# Editing an antibody against a RelE/StbE family toxin

Target, a type II toxin-antitoxin system mRNA interferase toxin (RelE/StbE family) from the Microgenomates group: MIRIKRAGEFDQLLDVIAKNDLEMFDLVNAKIKLFKKNPNDTRLDNHPLKRRMRGKWAFSITEDIRIVYIWQGEKRVRFLNIGPHSKVYSRAD

Starting antibody Fv (chains numbered sequentially; H: marks heavy, L: light, and unprefixed residues are the target's): VH: QVQLVQSGAEVKKPGSSVKVSCKASGGTFNDYIISWVRQAPGQGLEWMGGILLFSGRTNYAQKFQGRVTITADESTSTAYMELSSLRSEDTAVYYCARSDLLNKGFEFWGQGTLVTVSS VL: DIVMTQSPDSLAVSLGERATINCKSSQSLLNSFYPFILLAWYQQKPGQPPKLLIYWASKRASGVPDRFSGSGSGTDFTLTISSLQAEDVAVYYCQQRWRGLYTFGQGTKVEIK

The two are predicted to dock like this:
């Protein structure tokens, strides 16, 4: 099972979601549980990022909401950011 | 392509219940909401409630709280809406529609199910 | 629940002229997380399900003609049909989502003058 560390920015954004949209918050938590069990589950659309985001990965909460993270070991990740893809991805590509 | 197909028209007596089905096909629905919207003759649209298929979490409009139950069967990709204690004012066309948490709009609608409540 | 109030209830507009429909929410639809306002507009013709026109206050849905546009923020929203066509005779609804609940406006009937 994947061990997760969270950046302060990620925690702040998740708190905002919890206060404003409990349904999205519940979905985020359910998708994180799925990720911990199997990051390759196709429902996550987990993939490495390119260009300016090289070395980072993302998986989907919804079509429009992503978690951006990095691997810090074989079974360890650090969650960096969550939000709409326009806010979490580079527009370069 | 995404399709939503509903069960057929029903005639019901006051005080009874109705259960309308909505079968989804042509896509992945697990992170979408199936919403139920009704429209009485000559009246506007009224959102009743919805179910997020991934989690089974439901939300109901306050007007219908306690009378409506929305469920889903993931194995058949089918959502259900059951309305109890029917009255004549519940006579309406009932739609299901695919919706999402960021409201990119209800792009896909079922064909509608006429429910007539008469004595 | 958030109440969505449309104005006018009906309007008649000459072919090729501008139709303007207003929608007001009972509270602000601005949120602190999403850069989007979760407001949509629909067109409905008799005997048909509604058709999505606009989402996120101003984004046109796929296949919707350029003459349809949406604007507004906070509590006040507008659907504009820049040059009314005969096929635009319909009832128009605004709709919002807030904290898991959707509400529709009461509808605005658009007719040819």
């Amino acid at each position: 099972m994947i061990r997760i560390k969270r950046a302060g920015e990620f925690d702040q954004l998740l708190d905002v979601i919890a206060k404003n949209d409990l349904e999205m918050f519940d979905l985020v938590n359910a998708k994180i549980k799925l990720f911990k069990k199997n990051p390759n589950d196709t429902r996550l659309d987990n993939h490495p990022l390119k260009r300016r985001m090289r070395g980072k990965w993302a998986f989907s909460i919804t079509e429009d909401i992503r978690i951006v993270y990095i691997w810090q070991g074989e079974k360890r990740v650090r969650f960096l950011n969550i939000g709409p893809h326009s806010k979490v991805y580079s527009r370069a590509d | 392509q995404v399709q939503l197909v509903q069960s057929g028209a029903e005639v019901k007596k006051p005080g009874s219940s109705v259960k309308v089905s909505c079968k989804a096909s042509g896509g992945t629905f697990n992170d979408y909401i199936i919403s139920w919207v009704r429209q009485a003759p000559g009246q506007g649209l009224e959102w009743m409630g919805g179910i997020l298929l991934f989690s089974g979490r439901t939300n109901y409009a306050q007007k219908f709280q306690g009378r409506v139950t929305i469920t889903a069967d993931e194995s058949t990709s089918t959502a259900y809406m059951e309305l109890s204690s029917l009255r004549s004012e519940d006579t309406a066309v009932y739609y299901c529609a695919r919706s999402d948490l960021l409201n990119k709009g209800f792009e896909f609608w079922g064909q509608g199910t006429l429910v007539t409540v008469s004595s | 629940d958030i109440v969505m109030t449309q104005s006018p209830d009906s309007l008649a507009v000459s072919l090729g002229e501008r139709a303007t429909i207003n929608c007001k929410s009972s509270q602000s639809l601005l949120n602190s997380f999403y850069p989007f306002i979760l407001l949509a507009w629909y067109q409905q013709k008799p005997g048909q399900p509604p058709k999505l026109l606009i989402y996120w206050a101003s984004k046109r849905a796929s296949g919707v003609p350029d003459r349809f546009s949406g604007s507004g923020s906070g509590t006040d929203f507008t659907l504009t049909i820049s040059s009314l066509q005969a096929e635009d005779v319909a009832v128009y609804y605004c709709q919002q989502r807030w904290r898991g609940l959707y509400t529709f406006g009461q509808g605005t009937k658009v007719e040819i003058k």

All structures and outcomes here are computed predictions, untested by experiment.

## Trial 1

Problem: Suppose H:R57A/H:K104A/L:Y34W/L:R99Y were present. Would the antibody become a poorer binder?

Solution: Yes, it is predicted to be far poorer, and the starting design remains the incumbent, or best so far. The alanines remove salt bridges from H:R57 (CDR-H2) to D26 and from H:K104 (CDR-H3) to E63 and D64. No reliable pose emerges. Lost charge pairing is a plausible cause, though the light-chain edits could contribute.

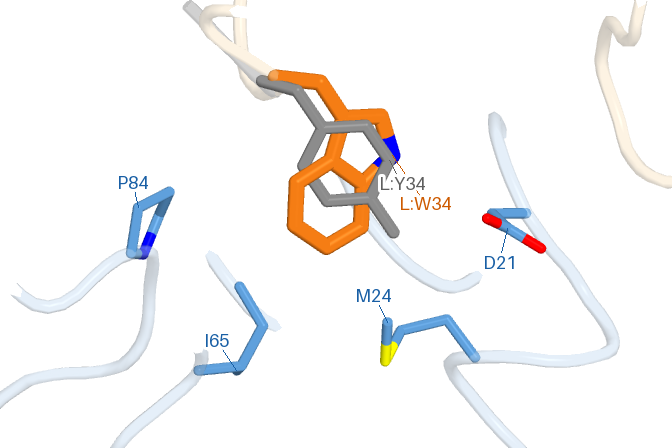
L:Y34W beside D21, M24, I65 and P84, with the old side chain gray, the new one orange and target residues blue. These views use one predicted model apiece and draw its polar contacts as dashes; the discussion ignores those that don't recur across predictions.

## Trial 2

Problem: Pick the right word for the H:L102G variant's binding: stronger or weaker?

Solution: Weaker, by prediction. This CDR-H3 leucine rests against M24, D64 and I65, whereas glycine makes no lasting contact. H:R57 also loses its salt bridge to D26. A new hydrogen bond from H:S55 to D26 apparently cannot make up for these losses.

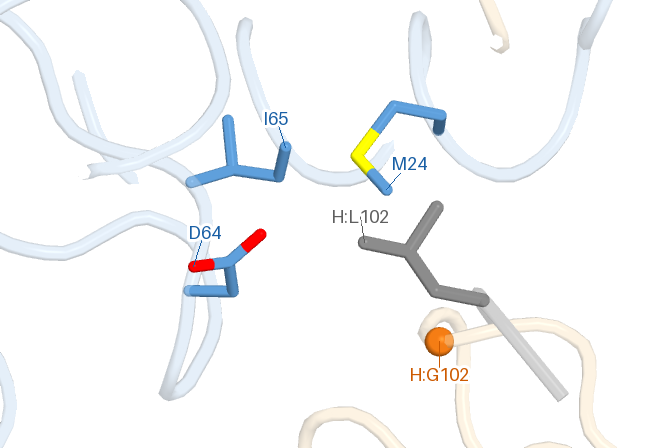
H:L102G beside M24, D64 and I65.

## Trial 3

Problem: Does H:G105A weaken or strengthen the antibody's grip?

Solution: It greatly weakens the predicted grip. The glycine has no stable contact with the target, and the variant cannot be placed with confidence, so contacts do not explain the result. Perhaps CDR-H3 needs glycine's flexibility or has no room for a methyl group.

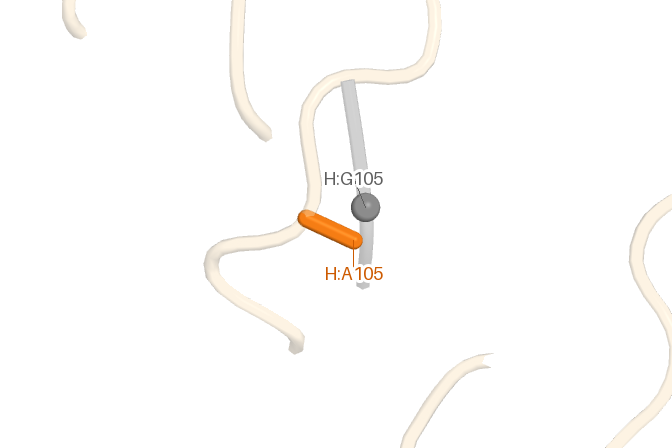
H:G105A laid onto the earlier pose, with no target residue close enough to draw.

## Trial 4

Problem: Which better describes the H:F54V variant: a stronger binder than the incumbent, or a weaker one?

Solution: A far stronger predicted binder, which becomes the incumbent. In CDR-H2, phenylalanine lies against L27, A30 and K31, while valine keeps L27 and A30. Nearby, H:D31 now meets L27, H:L52 meets E23 and H:S55 hydrogen-bonds to D26. The smaller hydrophobic side chain may let the loops settle closer to the target helix.

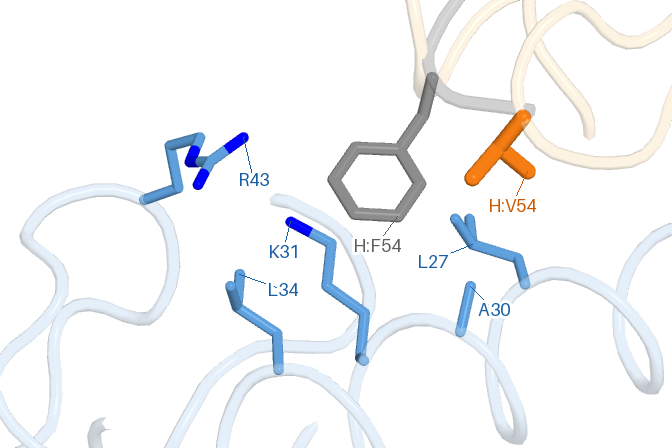
H:F54V beside L27, A30, K31, L34 and R43.

## Trial 5

Problem: How does H:N30S/H:I33L/H:K104I/L:F33E look for binding?

Solution: Poor; modelled binding deteriorates sharply. H:K104I gives up the salt bridges to E63 and D64. In CDR-L1, a phenylalanine against V16, N20 and D21 becomes a glutamate that only grazes L13 and V16, a nonpolar surface ill suited to charge. The pose shifts and H:L101 leaves E23 and M24, but no single edit can be blamed.

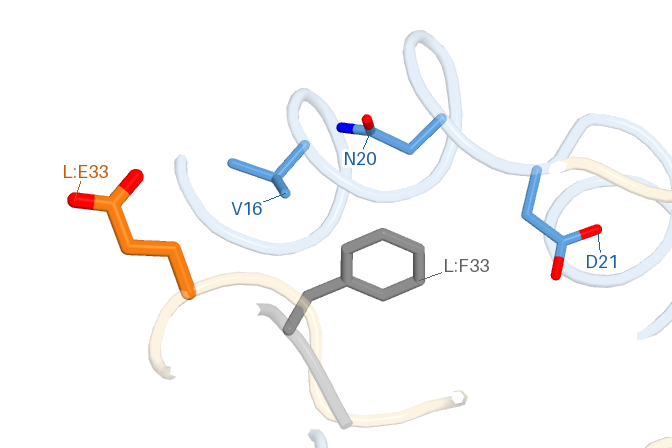
L:F33E beside V16, N20 and D21.

## Trial 6

Problem: Does H:N103R tend to improve or spoil binding?

Solution: It is predicted to spoil it badly. The CDR-H3 asparagine has no steady partner, and arginine gains salt bridges to D21 and E23. However, packing is lost between H:D31 and L27, H:V54 and A30, and H:R57 and E23. Accommodating the long side chain may cost more than its charge earns.

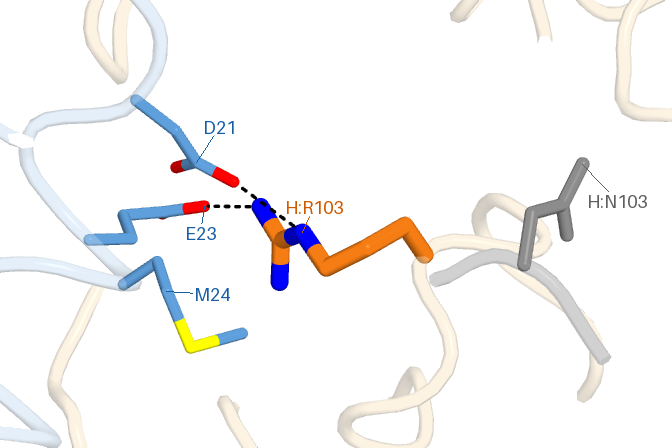
H:N103R beside D21, E23 and M24.

## Trial 7

Problem: Suppose H:L102G were present, now alongside H:F54V. Would the incumbent become a poorer binder?

Solution: Yes, it is again predicted to be poorer. Leucine's packing against M24, D64 and I65 gives way to a faint brush with T62 and D64, and L:Y34 also loses M24. A loss in both backgrounds suggests that this hydrophobic patch needs covering.

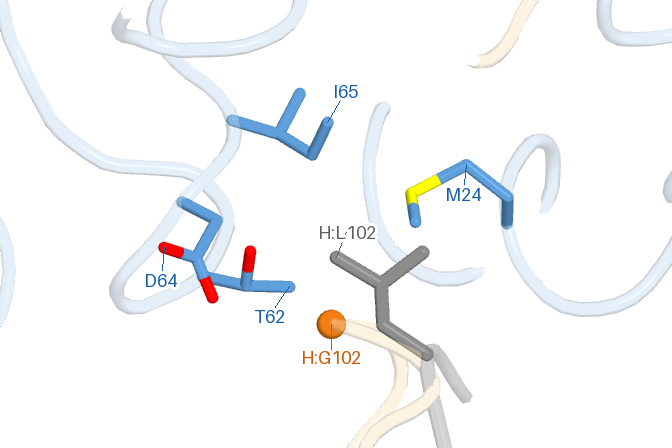
H:L102G beside M24, T62, D64 and I65.

## Trial 8

Problem: Pick the word for binding with H:L52F/H:N59A/H:L101F/L:G100R: stronger or weaker?

Solution: Much weaker, in the prediction. All the original residues border E23: H:L52 and H:L101 press against it, H:N59 hydrogen-bonds to it and L:G100 skims it. The variant has no dependable pose. Larger side chains may crowd this spot while alanine removes the hydrogen bond, but these effects cannot be separated.

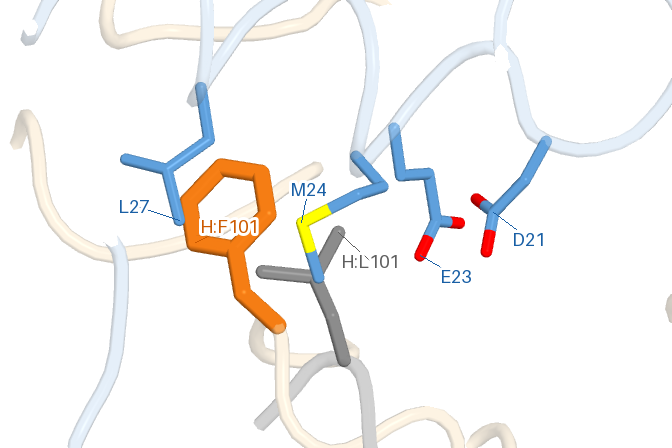
H:L101F beside D21, E23, M24 and L27.

## Trial 9

Problem: Would H:D31S/L:F33L/L:R99F/L:G100A loosen or tighten the grip on the target?

Solution: It is expected to loosen it greatly. The edits remove the charge that pairs H:D31 (CDR-H1) with K31 and replace L:R99 (CDR-L3), which hydrogen-bonds to N20. They also shrink L:F33 and enlarge L:G100. Without a trustworthy pose, the new contacts and the cause remain uncertain.

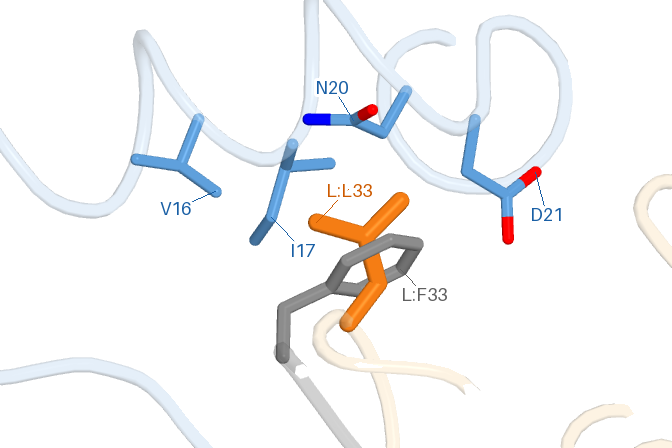
L:F33L laid onto the earlier pose, beside V16, I17, N20 and D21.

## Trial 10

Problem: Is the H:L52V variant a stronger binder than the incumbent, or a weaker one?

Solution: A far weaker one, as modelled. Valine still touches E23 from CDR-H2, but H:D31 loses its packing with L27, and L:Y34 loses M24 and I65. Leucine's length and shape may help seat both chains, so even a conservative edit can have distant effects.

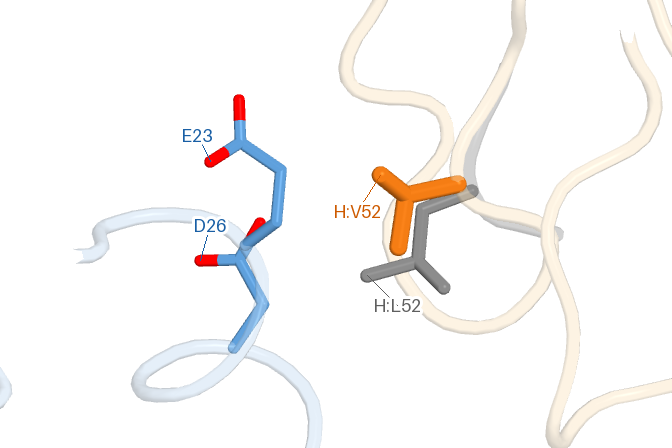
H:L52V beside E23 and D26.

## Trial 11

Problem: How does H:L53P/L:F33I/L:Y34F/L:R97K look for binding?

Solution: Promising: predicted binding improves, and this variant becomes the incumbent. In CDR-L1, L:Y34F gives up a hydrogen bond to D21, keeps M24 and I65, and adds I17, G83 and P84. L:F33I trades V16 and D21 for I17 while keeping N20. In CDR-L3, L:R97K retains the salt bridge to E23 but not to D21. Neither H:L53 nor its proline replacement holds a target contact. Broader nonpolar packing may outweigh the lost polar bonds, though no edit can be credited alone.

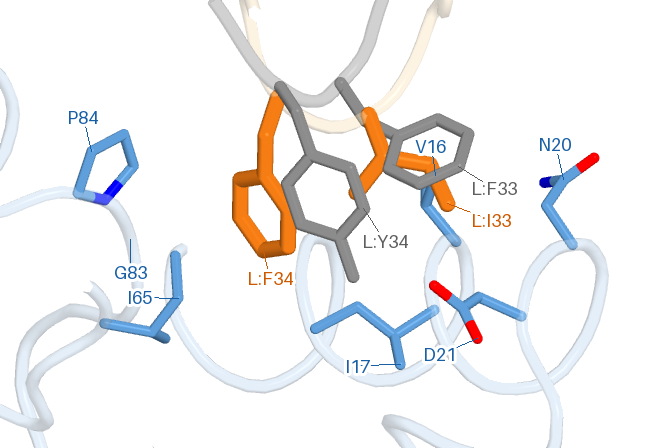
L:Y34F and L:F33I beside V16, I17, N20, D21, I65, G83 and P84.

## Trial 12

Problem: Suppose L:G100A were present. Would the incumbent bind more poorly?

Solution: Yes, far more poorly, by prediction. This CDR-L3 glycine only grazes E23, yet alanine leaves the pose unresolved. So faint a contact explains little, and tight space or backbone geometry may matter more. The same edit may have contributed to the loss in trial 9.

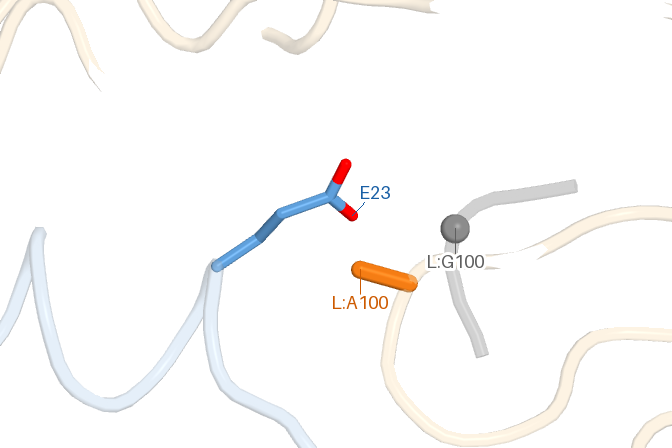
L:G100A beside E23.

## Trial 13

Problem: Which word fits binding with H:L52D/L:F34L/L:F36W/L:R99G: stronger or weaker?

Solution: Weaker, by a wide computed margin. H:L52D puts a negative charge where leucine meets the acidic E23, inviting repulsion. The other edits remove the broadly packed L:F34 ring, enlarge the residue against P84 and replace the arginine bonded to N20. No convincing pose is available to distinguish these possible causes.

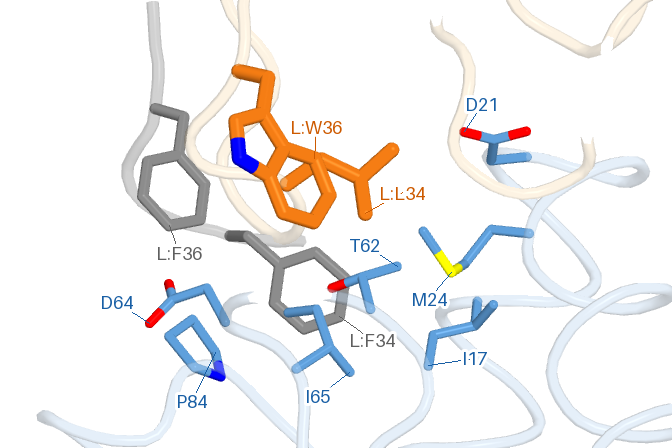
L:F34L and L:F36W beside I17, D21, M24, T62, D64, I65 and P84.

## Trial 14

Problem: Does H:I33R/H:R57Q/H:D100R/H:L101N weaken or strengthen the antibody's hold?

Solution: It severely weakens the predicted hold. Reversing the charge of H:D100 near D64 looks attractive in isolation. However, H:R57Q removes the salt bridge to D26, H:L101N makes a side chain lying against E23, M24 and L27 polar, and H:I33R may crowd E23. The pose is uncertain, and the value of H:D100R alone stays unknown.

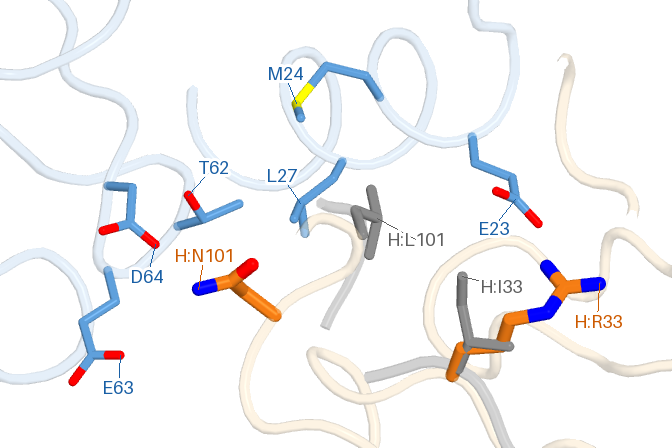
H:L101N and H:I33R laid onto the earlier pose, beside E23, M24, L27, T62, E63 and D64.

## Trial 15

Problem: Would H:L52E/H:S55D/H:L101M/L:F36Y tend to improve or spoil binding?

Solution: It is predicted to spoil it greatly, and the antibody adopts a different pose. H:L52E loses E23, while H:S55D abandons D26 for a salt bridge with K33. H:L101M moves from E23, M24 and L27 to A30 and K31, and L:F36Y leaves P84 to skim T62 and E63. Repulsion between the new acids and the target's E23 and D26 may drive the move.

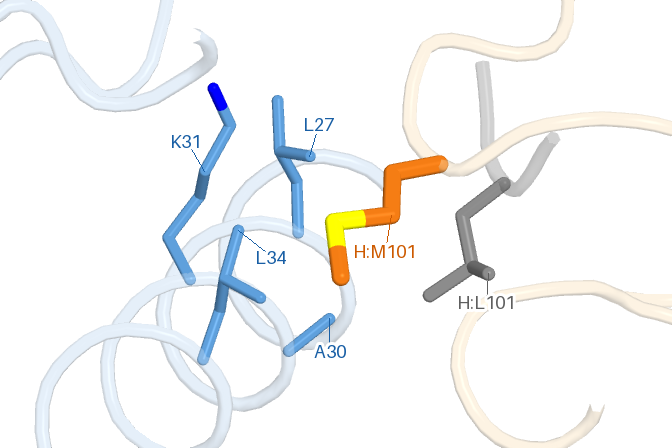
H:L101M beside L27, A30, K31 and L34, with the old binder laid onto the new pose.

## The final design

The best design carries H:F54V from trial 4 and H:L53P/L:F33I/L:Y34F/L:R97K from trial 11. It is predicted to bind far better than the starting antibody, with a confidently modelled interface.

Final sequence: VH: QVQLVQSGAEVKKPGSSVKVSCKASGGTFNDYIISWVRQAPGQGLEWMGGILPVSGRTNYAQKFQGRVTITADESTSTAYMELSSLRSEDTAVYYCARSDLLNKGFEFWGQGTLVTVSS VL: DIVMTQSPDSLAVSLGERATINCKSSQSLLNSIFPFILLAWYQQKPGQPPKLLIYWASKRASGVPDRFSGSGSGTDFTLTISSLQAEDVAVYYCQQKWRGLYTFGQGTKVEIK

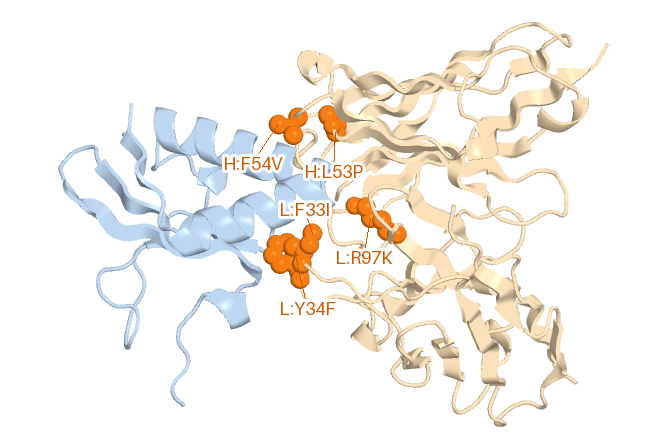
The final complex, with the target pale blue, the binder pale orange and side chains that differ from the start as orange spheres.

## What this target wants from a binder

The predictions favor closely fitted hydrophobic side chains: leucines H:L101 and H:L102 over M24, L27 and I65, and the CDR-L1 residues L:I33, L:F34, L:P35 and L:F36 across the surface from I17 to P84. Size preferences are local, since compact H:V54 beats phenylalanine beside A30, whereas H:L52 beats valine beside E23.

Around this core, the favored designs pair charges: H:R57 with D26, H:K104 with E63 and D64, L:K97 with E23, and H:D31 with K31. Hydrogen bonds join H:S55 to D26, H:N59 to E23 and L:R99 to N20. Support for these pairings, and for H:L101 and CDR-L1, comes from modelled contacts and combined edits, so individual contributions are less certain.

The predictions argue against stripping the H:L102 side chain, replacing H:G105 or L:G100 even with alanine, and, more tentatively, placing acids opposite E23 and D26. They also disfavor gaining salt bridges at the expense of existing packing, as H:N103R does.